# Designing an antibody Fv against UPF0235 protein TON_0641

A surface crowded with lysine and arginine poses a chemical problem: its side chains are flexible and well hydrated, so a binder must repay the cost of ordering them and displacing their water. This site on UPF0235 protein TON_0641 from Thermococcus onnurineus is such a surface, a largely basic helix flanked by loops, with occasional glutamates among the positive charges.

Target sequence: MKFIRETKDGAVILLYVQPKAKKNEIEGVDEWRGRLKVKIKAPPVEGKANKEVVRFFSKMLGTEVEIIRGGTSREKDLLVKGFSSKEVLKKLGL

Starting Fv: VH: QVQLQESGPGLVKPSETLSLTCTVSGFSIRSADWHWVRQAPGKGLEWLGVIEYDGDKHYNTPFTSRLTISVDTSKNQFSLKLSSVTAADTAVYYCAREKNLYLEHWGQGTLVTVSS VL: EIVLTQSPDFQSVTPKEKVTITCRASQSVGRLLHWYQQKPDQSPKLLIKHATSLLSGIPSRFSGSGSGTDFTLTINSLEAEDAATYYCQQTAEYPYTFGQGTKLEIK

Predicted complex (target, then binder):
């Protein structure tokens, strides 16, 4: 899967974020970008989109996550500490 | 450093409205989720509700008709109002800041006694 | 609503003893379970976030384990200052809920 990487610190999910959505949802894999497309209900201001991304994925994965790259970009890299990429794919249903 | 301080009357008469304010310093109220938790004397912690950074509110089921949580961004404060109080609402009330789905910062608590 | 049941409700303990407190959730909370310590007349203090992650400044004698429905807080070598009430809390879904508490006292 192009959108997820194994690292020494855990799994990293490569996201493409669409802010200002009506609800949070995963749209699917963008094979061309190699990113997981996600709609986020928060506006793209004052770190609100980042906070909503973290909350959405933490609740979905049942664990703490962190944005490690792309804090002001639609392309965000999300670290899932202590989980393998296989474990994360299973939790995402992919 | 984030600090939270509860304030309000320590004594409230039955059937009236309990009103508390939490003053936040060292952090913008607009960038976090803010909770109220209470503890009756000698009892455990009871989660009351939250106002989220975007203004969305969630209340614990027994309180949905009586509880209002609000924010005053100009004063960097959030507030609790609990209507129609009884002696069962006597408790220490805490405000708290959520970080990454846990309550990291707590106020010192304020005792509210409901008595005639 | 997710109910958290702690065990035991109360334990009288000797210093240097290993202490184990359990928290059982009525449905899965993943790792979104946290442990707080509360001493008399004080606010709760977060010890462990996300089931296993020790907060900065908390002594290493504290540890947490578990996932899903069954969780454990362990104090490997009890100190007198650890006499307190301990609460688990879930944040997997609203309403957030606390366990009923476990009171530890020094013999």
């Amino acid at each position: 899967m192009k959108f997820i990487r194994e690292t020494k610190d855990g799994a990293v999910i490569l996201l493409y974020v669409q802010p200002k959505a009506k609800k949070n949802e995963i749209e699917g894999v963008d094979e061309w970008r190699g990113r997981l497309k996600v709609k986020i209900k928060a506006p793209p201001v004052e770190g609100k989109a980042n906070k909503e991304v973290v909350r959405f994925f933490s609740k979905m994965l049942g664990t703490e996550v962190e944005i490690i790259r792309g804090g002001t970009s639609r392309e965000k890299d999300l670290l899932v500490k202590g989980f393998s990429s296989k474990e994360v794919l299973k939790k995402l249903g992919l | 450093q984030v600090q939270l301080q509860e304030s309000g009357p320590g004594l409230v008469k039955p059937s009236e409205t309990l009103s508390l304010t939490c003053t936040v310093s060292g952090f913008s109220i607009r960038s976090a989720d803010w909770h109220w938790v209470r503890q009756a004397p000698g009892k455990g912690l009871e989660w009351l509700g939250v106002i989220e950074y975007d203004g969305d509110k969630h209340y614990n089921t027994p309180f949905t008709s009586r509880l209002t949580i609000s924010v005053d961004t100009s004063k960097n404060q959030f507030s609790l109002k609990l209507s129609s109080v009884t002696a069962a609402d006597t408790a220490v009330y805490y405000c708290a800041r959520e970080k990454n789905l846990y309550l990291e910062h707590w106020g010192q608590g304020t005792l509210v006694t409901v008595s005639s | 609503e997710i109910v958290l049941t702690q065990s035991p409700d109360f334990q009288s303990v000797t210093p240097k003893e290993k202490v184990t407190i359990t928290c059982r959730a009525s449905q899965s909370v993943g790792r979104l379970l946290h442990w707080y310590q509360q001493k008399p007349d004080q606010s709760p203090k977060l010890l462990i976030k996300h089931a296993t992650s020790l907060l900065s400044g908390i002594p290493s004698r504290f540890s947490g384990s578990g996932s899903g429905t069954d969780f454990t807080l362990t104090i490997n070598s009890l100190e007198a200052e650890d006499a307190a009430t301990y609460y688990c809390q879930q944040t997997a879904e609203y309403p957030y809920t606390f366990g009923q508490g476990t009171k530890l006292e020094i013999k």

All structures and binding effects here are computed, not measured, and may be mistaken. Binder residues carry H: for the heavy chain or L: for the light chain, and target residues have no prefix. Numbering is sequential along each chain.

In the starting model, H:D33 and H:E52 pair with positive charges on the helix, H:Y53 lies against K48, and H:L101 rests across R55, S58 and K59. The light chain covers the loop from G62 to E64. Each variant is compared with the parent sequence, meaning the best design so far.

## 1. L:R31Y and L:H50P

Relative to the parent sequence, L:R31Y with L:H50P makes a far poorer predicted binder. In the parent, L:R31 forms a backbone-to-backbone hydrogen bond with G62 and leans on F83, while L:H50 lies against E64. The variant cannot be placed reliably on the target. Proline may distort CDR-L2, or tyrosine may fit poorly beside the target loop. Neither is kept.

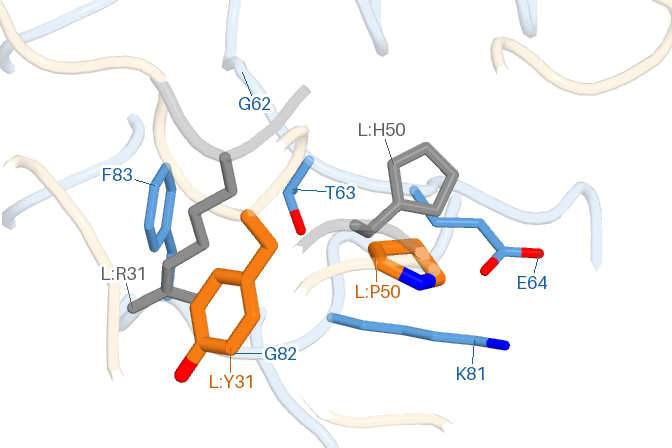
L:R31Y and L:H50P near G62, E64 and F83, with old side chains in gray, new ones in orange and target residues in blue. Dashes in these pictures mark polar contacts in a single prediction; the discussion ignores those that don't recur across predictions.

## 2. H:S31D and H:D56E

For H:S31D with H:D56E, the computed verdict is an improved binder. In CDR-H1, H:S31 grazes K51, and the aspartate grazes both K48 and K51. In CDR-H2, a marginal contact between H:D56 and K41 becomes a salt bridge from the longer glutamate. Either added negative charge or added reach could help among these lysines. Both substitutions enter the parent sequence.

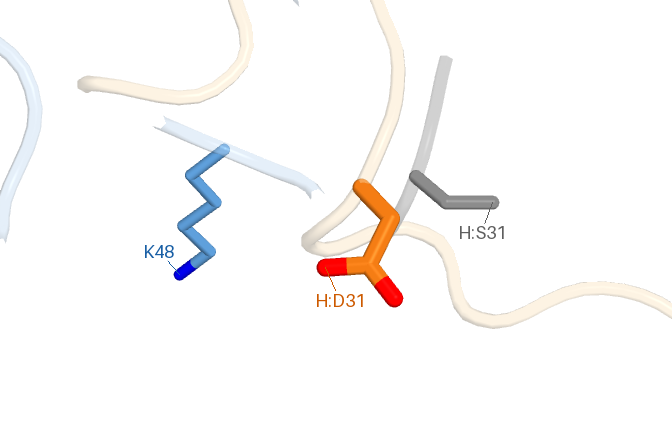
H:S31D beside target K48.

## 3. H:R30D and L:R31N

The computed outcome of H:R30D with L:R31N is strongly negative for binding. In the parent, H:R30 only brushes K48, whereas L:R31 bonds to the G62 backbone and contacts T63 and F83. No dependable bound arrangement emerges for the variant. As in variant 1, losing the long light-chain arginine is a plausible cause, but a second substitution again clouds the inference. The parent stays.

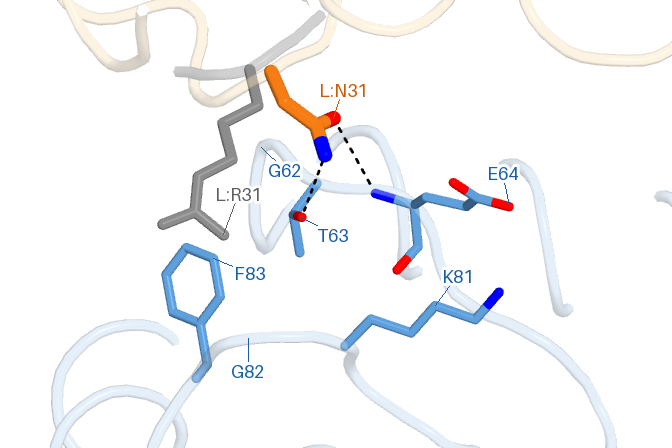
L:R31N with target G62, T63 and F83.

## 4. H:Y53N

For the H:Y53N variant, predicted affinity declines. The CDR-H2 tyrosine lies against A42, K48 and K51 and hydrogen bonds to target E52, while asparagine only skims K51, E52 and R55. H:D33 also loses its salt bridge to K51, and new polar contacts elsewhere do not compensate. The small amide probably lacks the ring's reach and packing surface, so tyrosine remains.

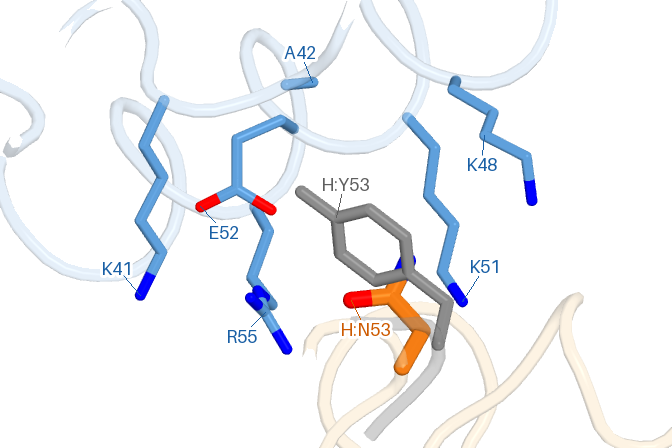
H:Y53N among target A42, K48, K51, E52 and R55.

## 5. H:R30V and H:D31W

Together, H:R30V and H:D31W make a poorer predicted binder than the parent sequence. Either residue at H:30 only brushes K48. Tryptophan replaces the aspartate's glancing contacts with packing against E46 and K48, but across the interface L:K49 loses its salt bridge to E64. The extra surface may not repay that loss and the removal of an acid near lysines. The pair is dropped.

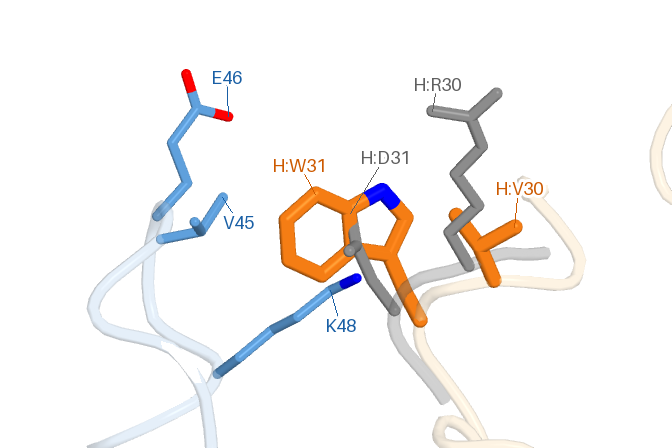
H:D31W and H:R30V near target V45, E46 and K48.

## 6. L:Y96F

The modelled verdict on L:Y96F is an impaired binder. This CDR-L3 tyrosine just reaches K59, and phenylalanine makes no lasting target contact. The heavy chain's contacts also shift: H:D33 loses K51, H:E52 trades its R55 salt bridge for one with K41, and H:R97 approaches the like-charged K51. The cost of removing the hydroxyl may therefore be indirect. The parent is unchanged.

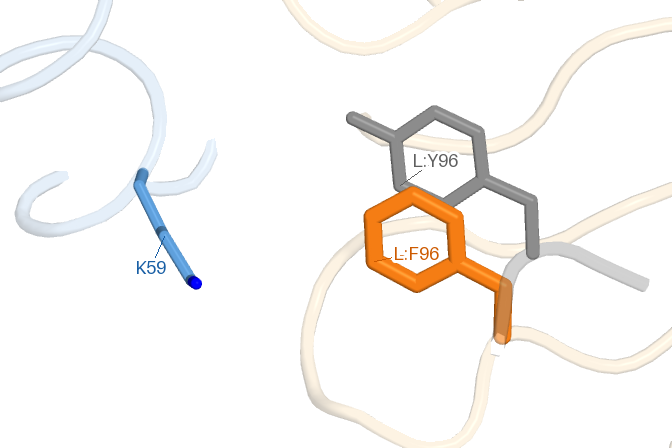
L:Y96F beside target K59.

## 7. H:A32Q and H:D33Q

Computed against the parent sequence, H:A32Q with H:D33Q is roughly flat for binding. Position H:32 stays at the fringe of K51. Glutamine at H:33 gives up the salt bridges to K51 and R55 but still rests against R55. H:Y53 loses its hold on the helix and meets K41, which also pairs with H:E52. These gains may offset the losses, and the charge at H:33 appears dispensable here. Neither substitution is adopted.

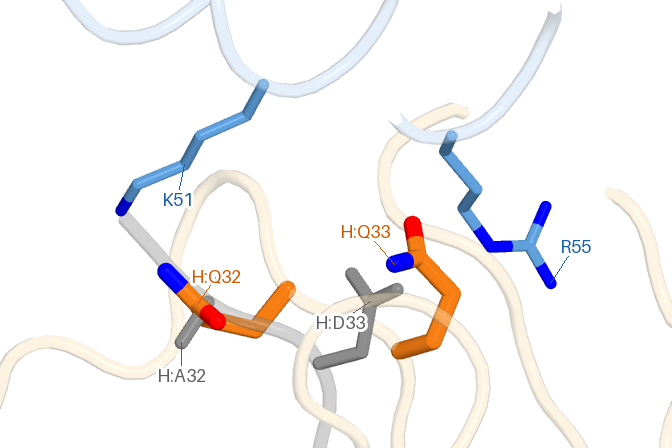
H:D33Q and H:A32Q with target K51 and R55.

## 8. H:E56D and H:K57T

With H:E56D and H:K57T, predicted affinity holds about steady. The shorter acid keeps the salt bridge to K41, which H:E52 now also reaches, and neither residue at H:57 engages the target consistently. The flexible K41 seems able to meet either acid. The parent retains H:E56 and H:K57.

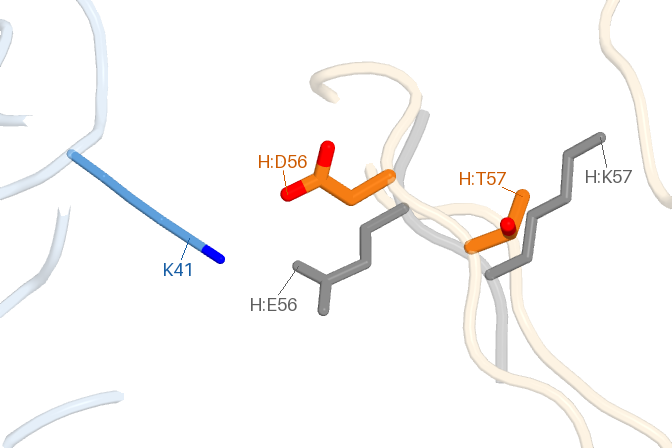
H:E56D and H:K57T near target K41.

## 9. H:I29V and H:E52R

Relative to the parent sequence, H:I29V with H:E52R makes a better predicted binder. Position H:29 has no persistent target contact before or after. At H:52, the glutamate's salt bridge to R55 gives way to an arginine that pairs with target E52 and lies along R55, despite the nearby positive charges of K41 and R55.

Elsewhere, H:E98 gains a salt bridge to R55, L:Y94 a hydrogen bond to R55, and H:N100 a hydrogen bond to S58. The charge reversal plausibly frees R55 for new partners, though an indirect contribution from valine cannot be excluded. Both substitutions are carried forward.

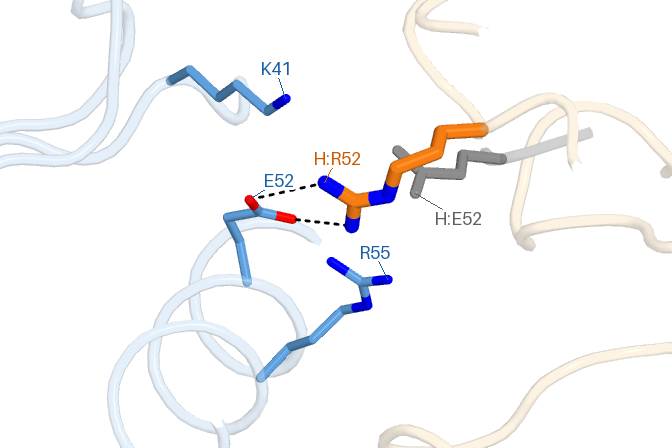
H:E52R among target K41, E52 and R55.

## 10. H:D54Y and H:L101E

For H:D54Y with H:L101E, the predicted verdict is a severely impaired binder. In the parent, H:D54 forms a salt bridge with K41, and H:L101 of CDR-H3 spans R55, S58 and K59. The variant's placement is too uncertain to assign contacts. Losing an ion pair and burying a carboxylate where leucine covers the helix could each be costly. Both are discarded.

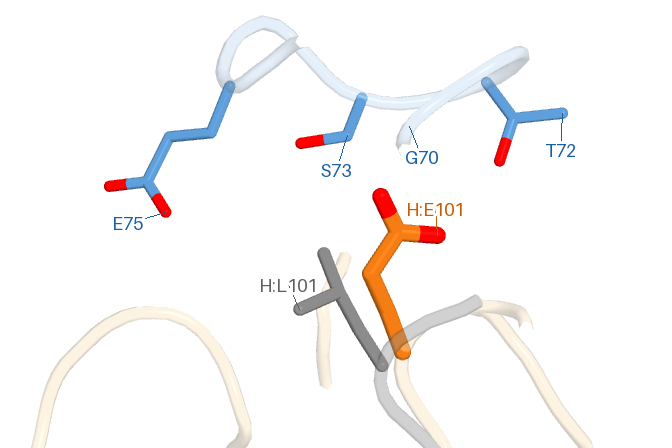
H:L101E with target G70, T72, S73 and E75, the old binder superimposed on the new pose.

## 11. H:R52E and L:A92E

The computed effect of H:R52E with L:A92E is strongly negative for binding. The Fv sits differently, with H:52 leaving target E52 and R55 to pair with K48 and K51. Position L:92, previously just touching K59, makes a backbone hydrogen bond to R55. On so basic a surface, added acids may find partners in a less favorable arrangement overall. The parent stays.

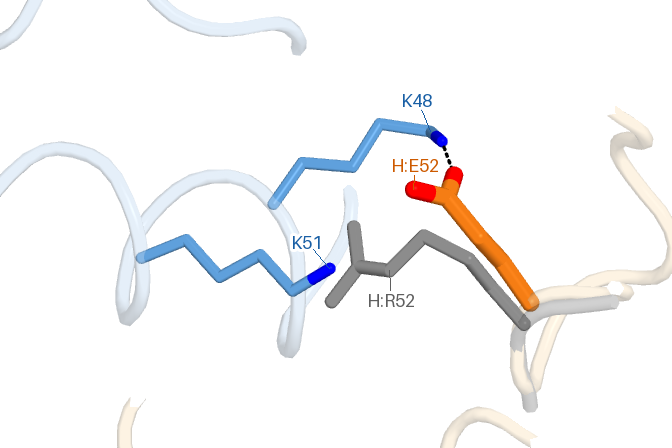
H:R52E with target K48 and K51, the old binder superimposed on the new pose.

## 12. H:N100G

For the H:N100G variant, predicted affinity declines sharply. The CDR-H3 asparagine hydrogen bonds to S58, whereas glycine makes no stable contact. L:R31 also slips from T63, and L:L32 from K59. Glycine probably both removes a polar anchor and loosens the loop next to H:L101. Asparagine is retained.

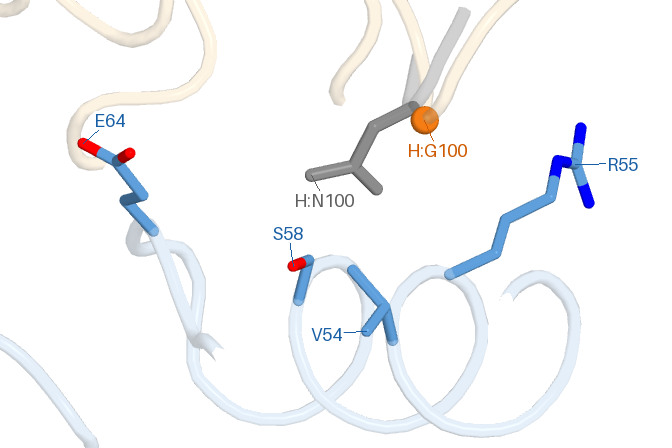
H:N100G near target V54, R55, S58 and E64.

## 13. L:Y96F

Relative to the current parent sequence, L:Y96F makes a better predicted binder. Here the tyrosine hydrogen bonds to R55 and K59, while phenylalanine only grazes R55. In exchange, L:A92 gains a backbone hydrogen bond to K59 and H:D54 settles against K41. Removing the hydroxyl may let K59 find a better partner.

The same substitution is unfavorable in variant 6, before H:I29V and H:E52R, so its value depends on the surrounding sequence. This time it is carried forward.

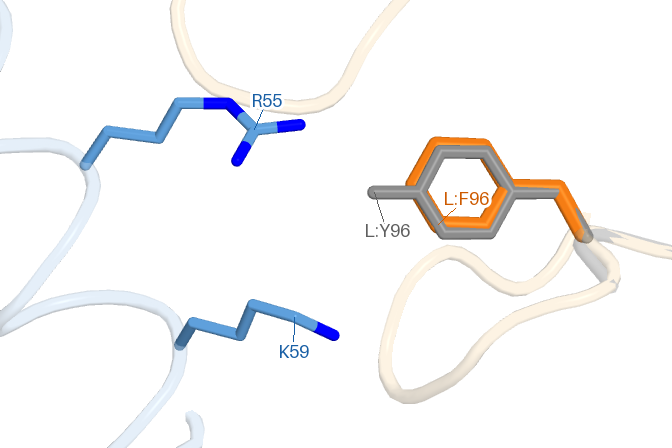
L:Y96F with target R55 and K59.

## 14. H:E56D

The computed verdict on H:E56D alone is an essentially equivalent binder. Either acid forms the K41 salt bridge. H:D54 loses its packing against K41, while L:R31 gains contact with F83 and L:L32 with S58. As in variant 8, side-chain length seems to matter little, which hints, without proving it, that H:S31D contributes to the gain in variant 2. Glutamate stays.

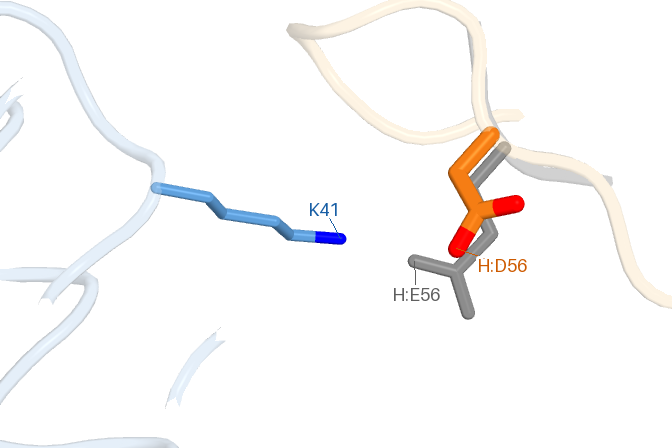
H:E56D beside target K41.

## 15. H:Y53L and H:L101E

Computed against the parent sequence, H:Y53L with H:L101E is strongly negative for binding. The parent's tyrosine contacts A42 and hydrogen bonds to target E52, and its leucine covers R55, S58 and K59. The variant yields no trustworthy complex. Sharing H:L101E with variant 10 suggests that this patch prefers a nonpolar partner despite its positive charges, although that substitution is never tested alone. Neither change is kept.

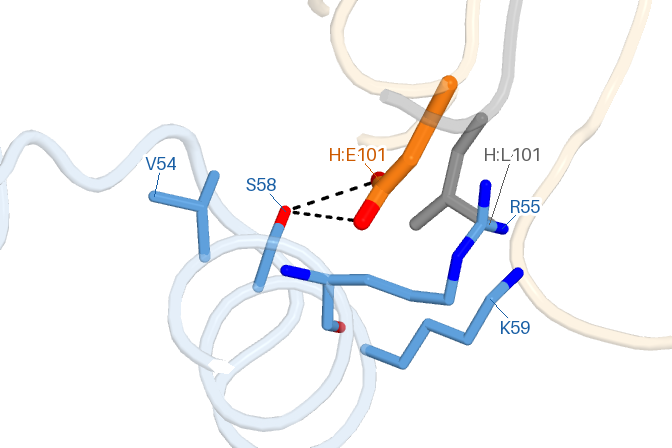
H:L101E with target V54, R55, S58 and K59.

## 16. L:L32Q

For the L:L32Q variant, predicted affinity falls steeply. The CDR-L1 leucine nestles against K59, G62 and T63. Of these, glutamine keeps only G62, and it hydrogen bonds to the S58 backbone while H:N100 and H:L101 lose their S58 contacts. The new bond apparently comes at the expense of nonpolar packing and the grip of CDR-H3. Leucine remains.

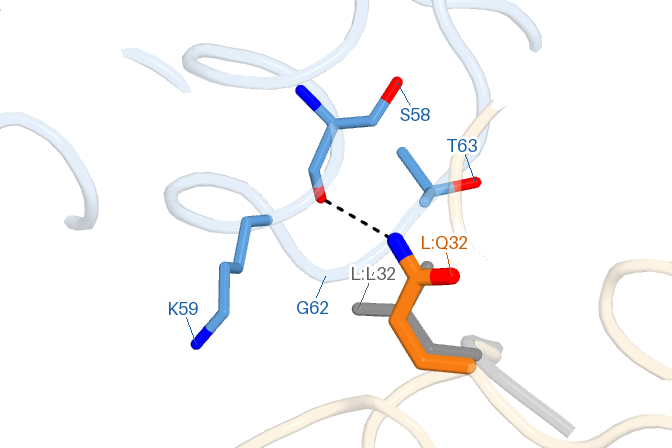
L:L32Q among target S58, K59, G62 and T63.

## The resulting design

The best design is variant 13, which carries H:I29V, H:S31D, H:E52R, H:D56E and L:Y96F. It is predicted to bind far better than the starting Fv, with a confidently modelled interface.

Final sequence: VH: QVQLQESGPGLVKPSETLSLTCTVSGFSVRDADWHWVRQAPGKGLEWLGVIRYDGEKHYNTPFTSRLTISVDTSKNQFSLKLSSVTAADTAVYYCAREKNLYLEHWGQGTLVTVSS VL: EIVLTQSPDFQSVTPKEKVTITCRASQSVGRLLHWYQQKPDQSPKLLIKHATSLLSGIPSRFSGSGSGTDFTLTINSLEAEDAATYYCQQTAEYPFTFGQGTKLEIK

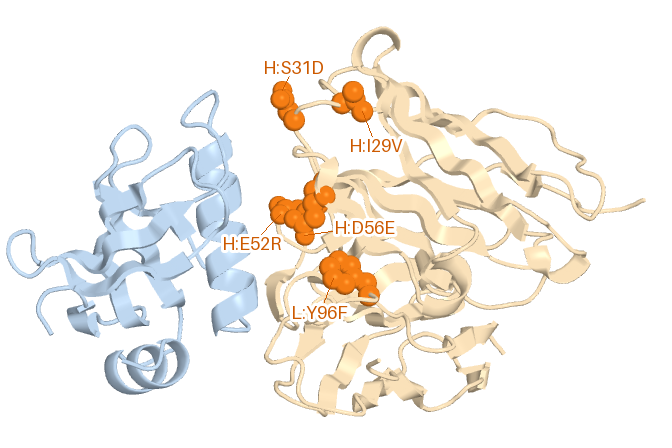
The final complex, with the target in pale blue, the binder in pale orange and side chains that differ from the start as orange spheres.

## What this target wants from a binder

The predictions favor charges matched to local partners. Acids at H:31, H:54 and H:56 meet K48 and K41, with either acid serving at H:56. H:E98 and the more replaceable H:D33 pair with R55, while arginine at H:52 reaches target E52. Phenylalanine at L:96 is favored only in the background containing H:V29 and H:R52.

Along the helix and adjoining loop, the models favor tyrosine at H:53, a hydrogen-bonding asparagine at H:100 and leucine at L:32. Paired substitutions also support leucine at H:101 and arginine at L:31, less directly. The predictions argue against shrinking H:Y53 or H:N100, making either leucine polar, or adding acids merely because the target is basic.